# Reading a nanobody interface, one swap at a time

The target is a plasmid stabilization system protein from Planctomycetota, and the binder is a nanobody.

Target sequence: MNYQVRVLAKARRDLESILRYIALKSPAGAARLLGRFQAEMKRLEREPYASAVAPEADEVGEEVRHALFRTRAGRTYRAIFVIVGEEVRILRVRGSGQPPVRDWELKE

Starting design: QVQLVESGGGLVQPGGSLRLSCAASGFTSSIFYMGWYRQAPGKQRELVARFVLSDLADYADSVKGRFTISGDNAKNTVYLQMNSLKPEDTAVYYCNAVSAFNDSGRLGKDYWGQGTQVTVSS

Structure prediction before any mutation:
């Protein structure tokens, strides 16, 4: 079974901000992180339920999950998502050490 | 429909210069990186130079100091100024662009031009 992964507008902006921050110091590092993100999104096309329920699920009251990605020397990042039918919607992207995303930050 | 069109290749003597152009059209989403790869006969395609997020340059070690990537955002065009060319630079040069995702938020694509031949020989 394959799911369609859709990266929503706030998550796209999150990822672009992260990639620009890294690219100011290491353009090659940013390119590697994008590659890891894309690989993780392809895994979500096949196995989205293998990702754990995210800490955000408690506040939101919904089954919000997160997929982790990183480079060898870099920080871990979290793609926060929900599964709706056969669609995986990526809501936000955060660094792993940041506080949980609040309910209003997951909206539009 | 995304298209990448290269130009500027040719035959040049060692020590000479060439300027490659790549014009992009049909993009409706953010380009993450855009630049140049090359492939010599019998070898794998390798990075030469690229912009990351339209303004941050990444170069292969073998071309640093000799090649310069530049861009014209108004024309959606990137250029590769190749100076002090060596026979080892002989290859087909490909324009490449990658988007992280399309306008609908699905995973982006890796786009390639048809290539332009650069030959450095006496």

Residues are numbered sequentially along each chain. The starting design is modelled against the target's helices, with a CDR3 edge reaching its strands. In CDR1, F32 sits among the target's L19, A30, A31 and L34, while Y33 touches A31. In CDR2, L53 packs on L19 and R20, L56 on A23 and L24, and V52 and D58 on P27; D55 forms a salt bridge with R20. In CDR3, F101 packs on R12, L107 packs on M41, and G105 pairs backbone to backbone with V7.

Nothing here was measured in a laboratory: the structures are computed, and each effect is called from a structure prediction model's own scoring of the interface. Each candidate is compared with the parent, the best design so far, and replaces it only if predicted to be better.

## L to V at position 53, F to K at position 101

The binder's L53 (CDR2) packs on the target's L19 and R20, and its backbone hydrogen-bonds to R20. F101 (CDR3) packs on R12. How does the candidate with both swaps stack up against the parent on binding?

Prediction: Far behind it. The model gives no reliable placement for the new side chains. Lysine would bring positive charge towards the positive R12, a plausible cause, but the shorter valine could also contribute. The pair can't separate them.

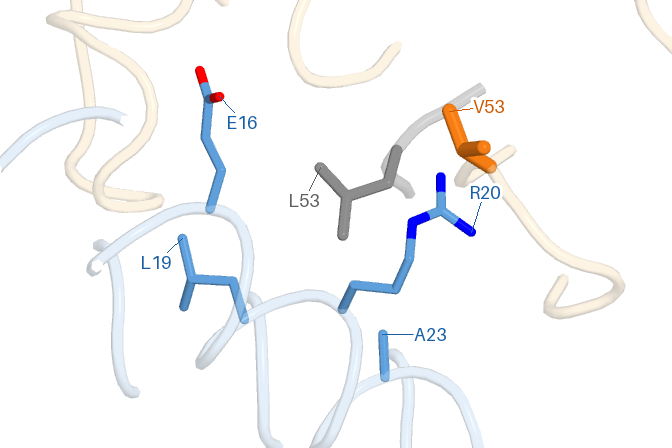
Close-up of L to V at position 53, laid onto the parent's pose, with the old side chain gray, the new one orange and the target's E16, L19, R20 and A23 blue. In every panel, a dashed line is a polar contact in that particular model; the description keeps to bonds found in a majority of the models.

## S to P at position 99

S99, in CDR3, makes only marginal contact with the target's Q38. Would you say this candidate binds more tightly or more loosely than the parent?

Prediction: More loosely, unfortunately. With no trustworthy pose to read, the reason is a guess: proline stiffens a backbone, and this loop may need its original shape.

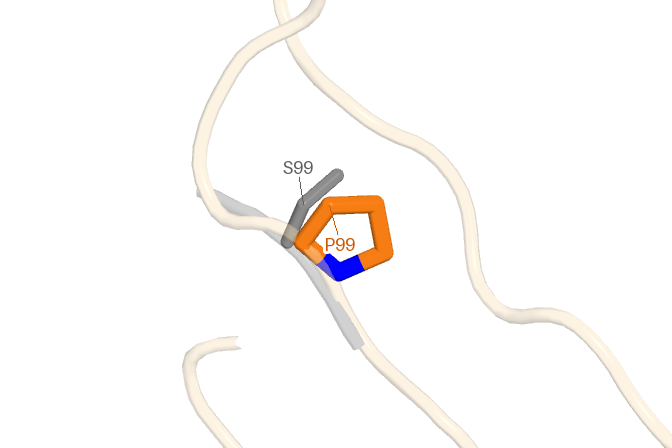
Close-up of S to P at position 99, where no target residue is close enough to be drawn.

## L to M at position 53, V to P at position 98

L53 still packs on the target's L19 and R20. V98, in CDR3, just grazes L34 and Q38. How do these two swaps together affect the binder compared with the parent?

Prediction: They probably underperform it, by a wide margin. The new contacts can't be read with confidence. Proline's rigidity in CDR3 is one possible cause, but this candidate alone doesn't clear the methionine.

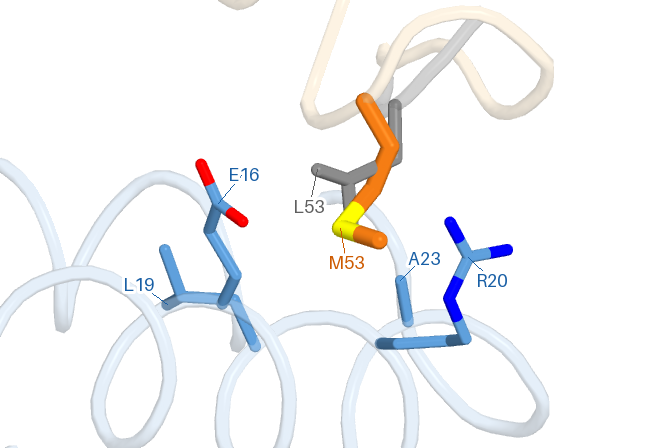
Close-up of L to M at position 53, with the target's E16, L19, R20 and A23.

## F to Y at position 32, F to L at position 101

F32 (CDR1) lies against the target's L19, A30, A31 and L34, and F101 (CDR3) against R12. How does the double swap compare with the parent on binding?

Prediction: Behind it. The model doesn't settle on a clear arrangement. Tyrosine adds a polar hydroxyl in a greasy setting, while leucine gives up an aromatic ring; either could hurt, and they were not tested apart.

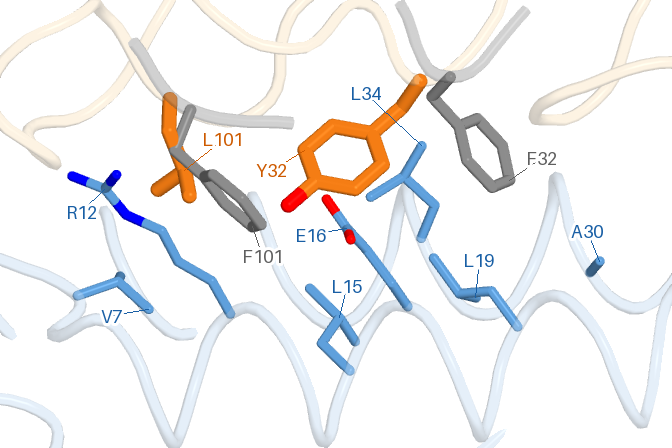
Close-up of F to Y at position 32 and F to L at position 101, with the target's V7, R12, L15, E16, L19, A30 and L34.

## V to Y at position 98

V98 has only slight contact with the target's L34 and Q38. Does a much larger, aromatic side chain here make the candidate bind more tightly or more loosely than the parent?

Prediction: Neither; it binds about as well. Y98 now packs on L34 and Q38 and hydrogen-bonds to Q38. The added contacts bring no predicted gain, perhaps because settling a bulky side chain has costs of its own.

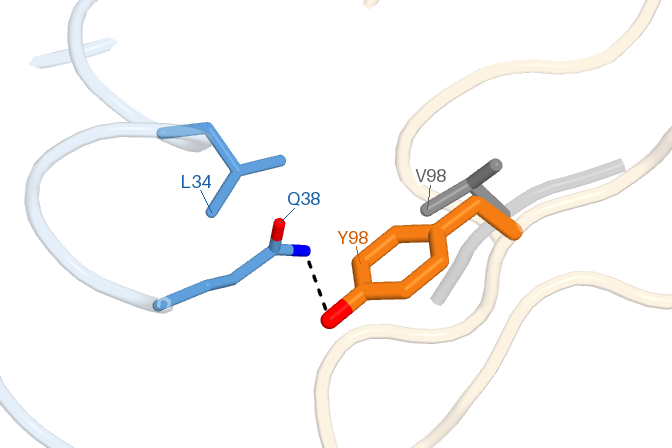
Close-up of V to Y at position 98, with the target's L34 and Q38.

## D to V at position 58, D to W at position 103

D58 (CDR2) packs on the target's P27, and D103 (CDR3) comes just within reach of R12. How does replacing both acids affect the binder compared with the parent?

Prediction: It probably underperforms the parent. No dependable pose shows why. Losing negative charge near the positive R12 may matter, but the change at 58 could be equally responsible.

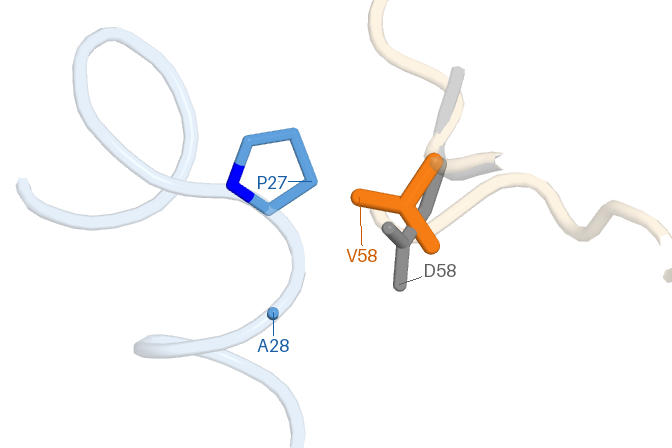
Close-up of D to V at position 58, laid onto the parent's pose, with the target's P27 and A28.

## R to N at position 50, S to N at position 104

R50 (CDR2) lightly touches the target's A28 and A31. S104 (CDR3) uses its backbone to hydrogen-bond to R6. How does this candidate stack up against the parent?

Prediction: Far behind it. The modelled interface is too uncertain to interpret. Asparagine is shorter than arginine and uncharged, so position 50 may lose something useful, but the pair leaves the blame unassigned.

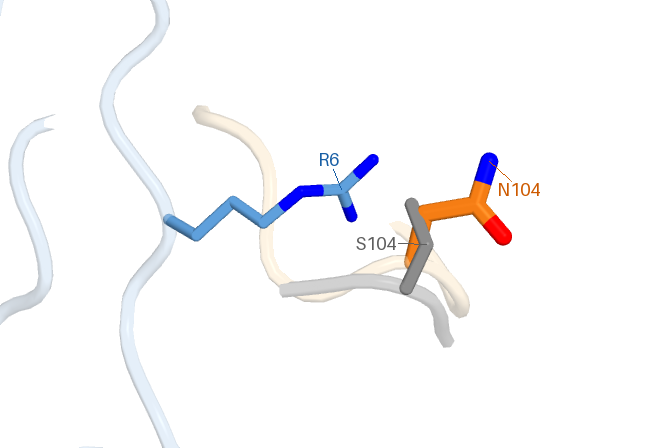
Close-up of S to N at position 104, with the target's R6.

## L to V at position 53, F to M at position 101

Here are L53, on the target's L19 and R20, and F101, on R12, again. This time position 101 receives an uncharged, flexible side chain. Is the candidate's binding tighter or looser than the parent's?

Prediction: Much looser. Again the model offers no firm contacts. Added positive charge can't be the explanation here; valine's shorter reach or the lost aromatic ring might be, singly or together.

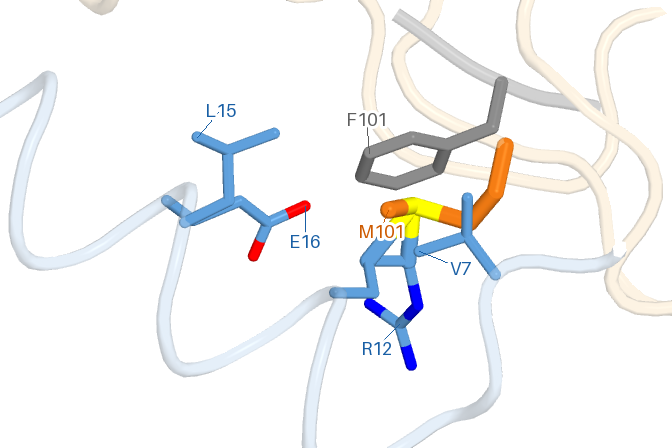
Close-up of F to M at position 101, with the target's V7, R12, L15 and E16.

## S to D at position 104

S104 meets the target's R6 through its backbone. How does an acidic side chain here affect the binder compared with the parent?

Prediction: It probably matches the parent. The backbone hydrogen bond to R6 survives, while F32 loses its contact with A30. Because the backbone makes the bond, the side chain may matter less here.

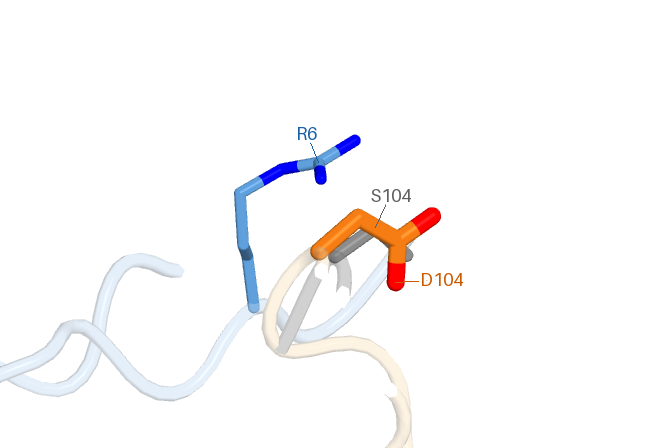
Close-up of S to D at position 104, with the target's R6.

## L to M at position 107

L107, late in CDR3, packs on the target's M41. How does a candidate with another greasy side chain here compare with the parent?

Prediction: Behind it. No confident contacts emerge to explain the drop. Both residues are hydrophobic, so polarity is not the issue; methionine's greater flexibility may make it harder to hold in place.

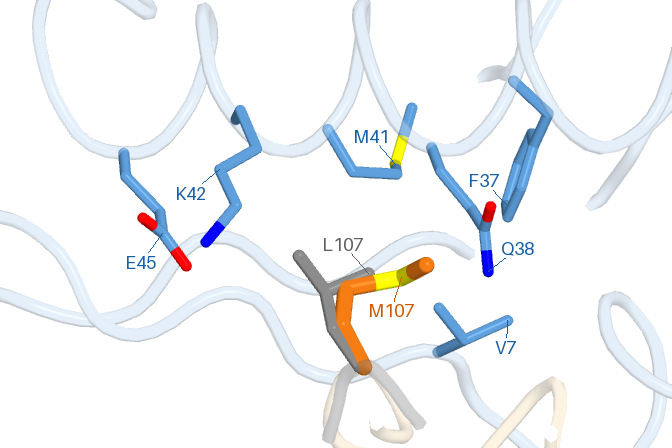
Close-up of L to M at position 107, with the target's V7, F37, Q38, M41, K42 and E45.

## S to P at position 30

S30, in CDR1, has no steady contact with the target in the parent. Would this swap make binding tighter or looser?

Prediction: Looser. The pose is too unsure to show a mechanism, but proline may restrict the loop that also carries F32.

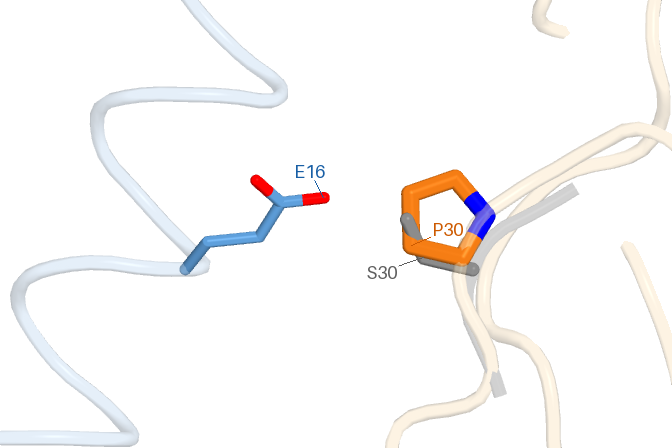
Close-up of S to P at position 30, with the target's E16.

## L to Q at position 53

L53 packs on the target's L19 and R20, with its backbone bonded to R20. How does a polar side chain here affect the binder compared with the parent?

Prediction: It probably underperforms the parent. The new contacts are unresolved, but glutamine's polar end likely suits this packing role less well than leucine.

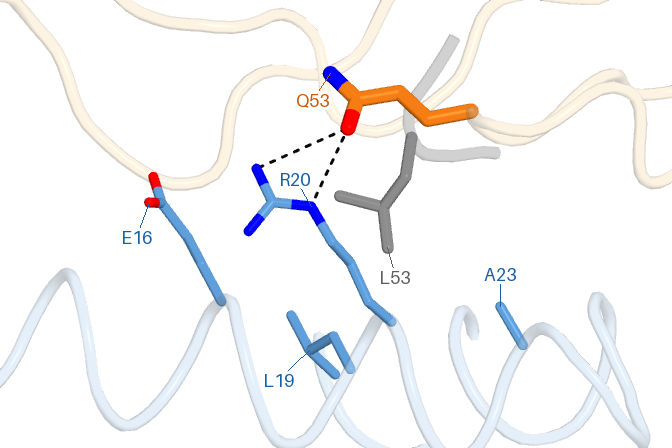
Close-up of L to Q at position 53, with the target's E16, L19, R20 and A23.

## V to F at position 52, L to Q at position 53

The same glutamine now comes with a change next door: V52, which packs on the target's P27, becomes a larger aromatic. How does the pair stack up against the parent?

Prediction: Roughly level. F52 packs on P27 and A31, while Q53 has no steady contact and S104's backbone bond to R6 disappears. Since glutamine alone falls behind, the larger phenylalanine surface may be compensating.

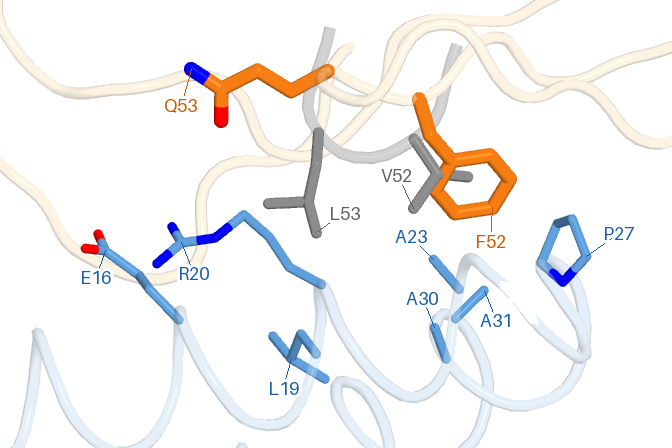
Close-up of V to F at position 52 and L to Q at position 53, with the target's E16, L19, R20, A23, P27, A30 and A31.

## L to M at position 53

Now methionine stands alone at 53, where leucine packs on the target's L19 and R20 and the backbone bonds to R20. Does the candidate bind more tightly or more loosely than the parent?

Prediction: More tightly, so it becomes the new parent. M53 keeps the same listed contacts, which therefore don't explain the gain; a longer, flexible, greasy side chain may simply fit better. The earlier failure alongside V to P at position 98 now points towards that proline.

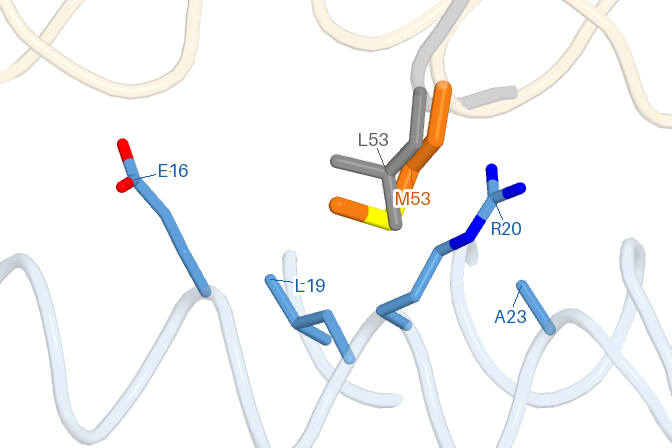
Close-up of L to M at position 53, with the target's E16, L19, R20 and A23.

## L to I at position 56

In the new parent, L56 (CDR2) packs on the target's R20, A23, L24 and P27. How does isoleucine, similar in size but different in shape, affect the binder?

Prediction: It probably matches the parent. I56 keeps A23, L24 and P27 but loses R20, and D58 loses A28. Retaining most of the greasy packing may be enough to hold level.

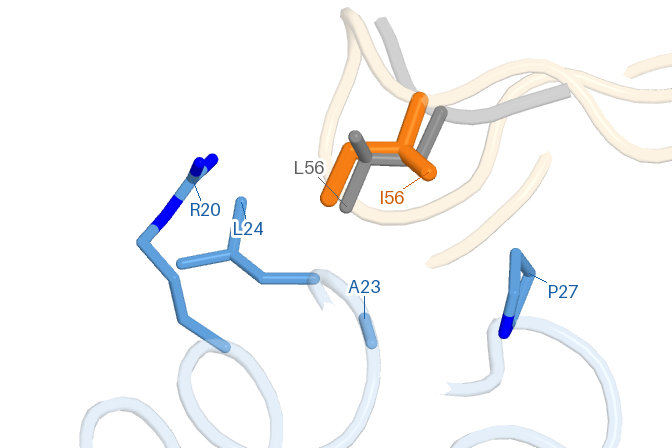
Close-up of L to I at position 56, with the target's R20, A23, L24 and P27.

## A to L at position 100

A100, in CDR3, packs on the target's L34. How does a candidate with a bulkier side chain here stack up against the parent?

Prediction: Behind it. L100 gains E16 and keeps L34, but D55 loses its salt bridge with R20 and F101 its packing on F37. The extra bulk may be disturbing better contacts nearby.

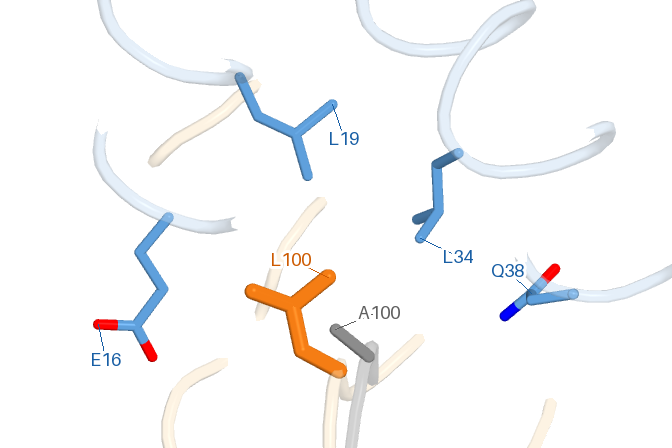
Close-up of A to L at position 100, with the target's E16, L19, L34 and Q38.

## Y to S at position 33, L to I at position 56

Y33 (CDR1) packs on the target's A31; L56 covers R20, A23, L24 and P27. One swap removes a large aromatic, and the other is the isoleucine already seen. Would the pair bind more tightly or more loosely than the parent?

Prediction: Much more tightly, and it becomes the parent. S33 has no steady contact, and I56 again keeps A23, L24 and P27. Isoleucine alone was level, so the gain points to serine, or to the two together. Lost contacts can't explain it; relief from tyrosine's bulk is a possibility.

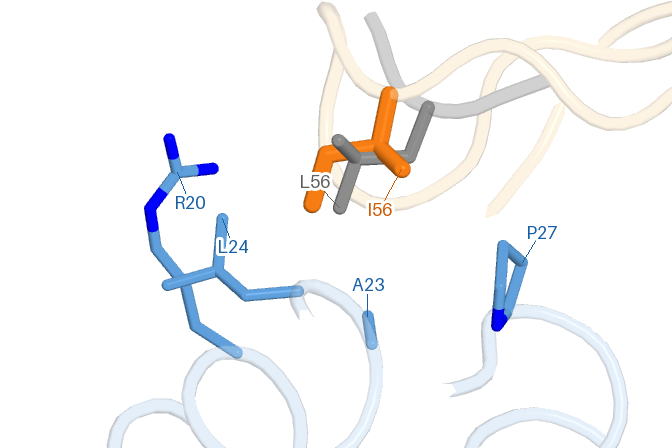
Close-up of L to I at position 56, with the target's R20, A23, L24 and P27.

## M to L at position 53

In this parent, M53 packs on the target's E16, L19 and R20, and its backbone bonds to R20. How does restoring leucine affect the binder?

Prediction: It probably underperforms the parent. L53 keeps L19, R20 and the backbone bond but loses E16, which suggests that methionine's longer reach is useful.

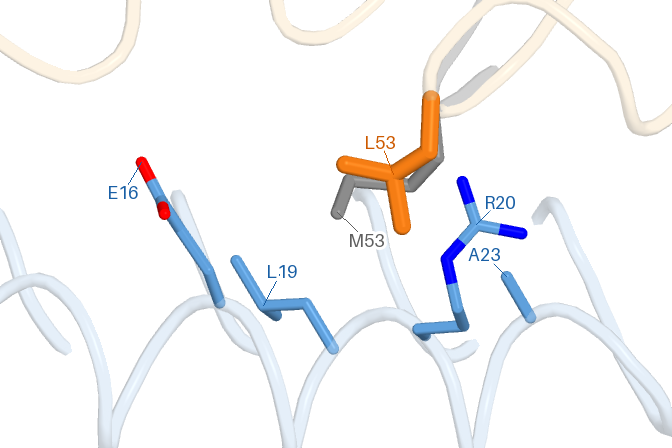
Close-up of M to L at position 53, with the target's E16, L19, R20 and A23.

## The best design

The last parent standing is the overall best, predicted to be far better than the start. It carries Y to S at position 33, L to M at position 53 and L to I at position 56.

Final design: QVQLVESGGGLVQPGGSLRLSCAASGFTSSIFSMGWYRQAPGKQRELVARFVMSDIADYADSVKGRFTISGDNAKNTVYLQMNSLKPEDTAVYYCNAVSAFNDSGRLGKDYWGQGTQVTVSS

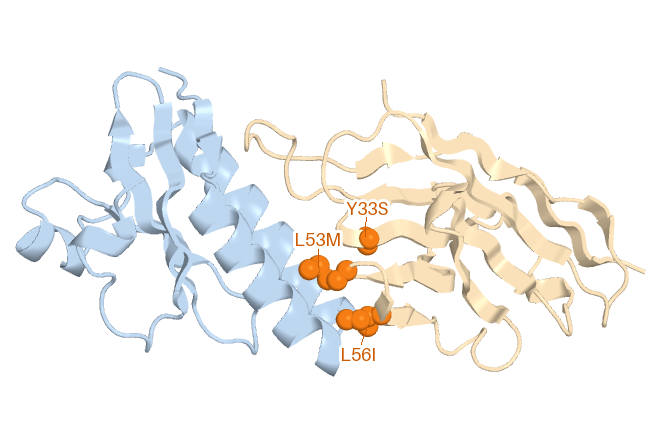
The whole final complex, with the target pale blue, the binder pale orange and the side chains that differ from the start as orange spheres.

## What this target wants from a binder

The predictions favor a greasy CDR2 surface against the target's helices. Position 53 is the clearest case: methionine beats leucine in two backgrounds, and glutamine alone does worse. Valine appears only in poor pairs, so its own effect stays open. Position 56 accepts leucine or isoleucine over A23, L24 and P27. Nearby, D55 offers the negative charge that pairs with R20.

In CDR1, F32 fills the greasy patch around L19, A30, A31 and L34. Position 33 seems to favor small serine over bulky tyrosine, though serine was tested only with isoleucine at 56. S30 is best left alone: it hydrogen-bonds to E16 in the final model, and proline there is predicted to hurt.

In CDR3, keep F101, which packs on V7, R12, L15 and F37 in the final model; every replacement fell behind, though always with a partner swap. Keep L107 against M41, and keep position 100 small. Position 104 tolerates aspartate, consistent with a backbone-led role.

Avoid proline in these loops, where each candidate carrying one fell behind. Above all, don't just count contacts: tyrosine at 98 added some without a predicted gain, while the largest improvement came as contacts were lost.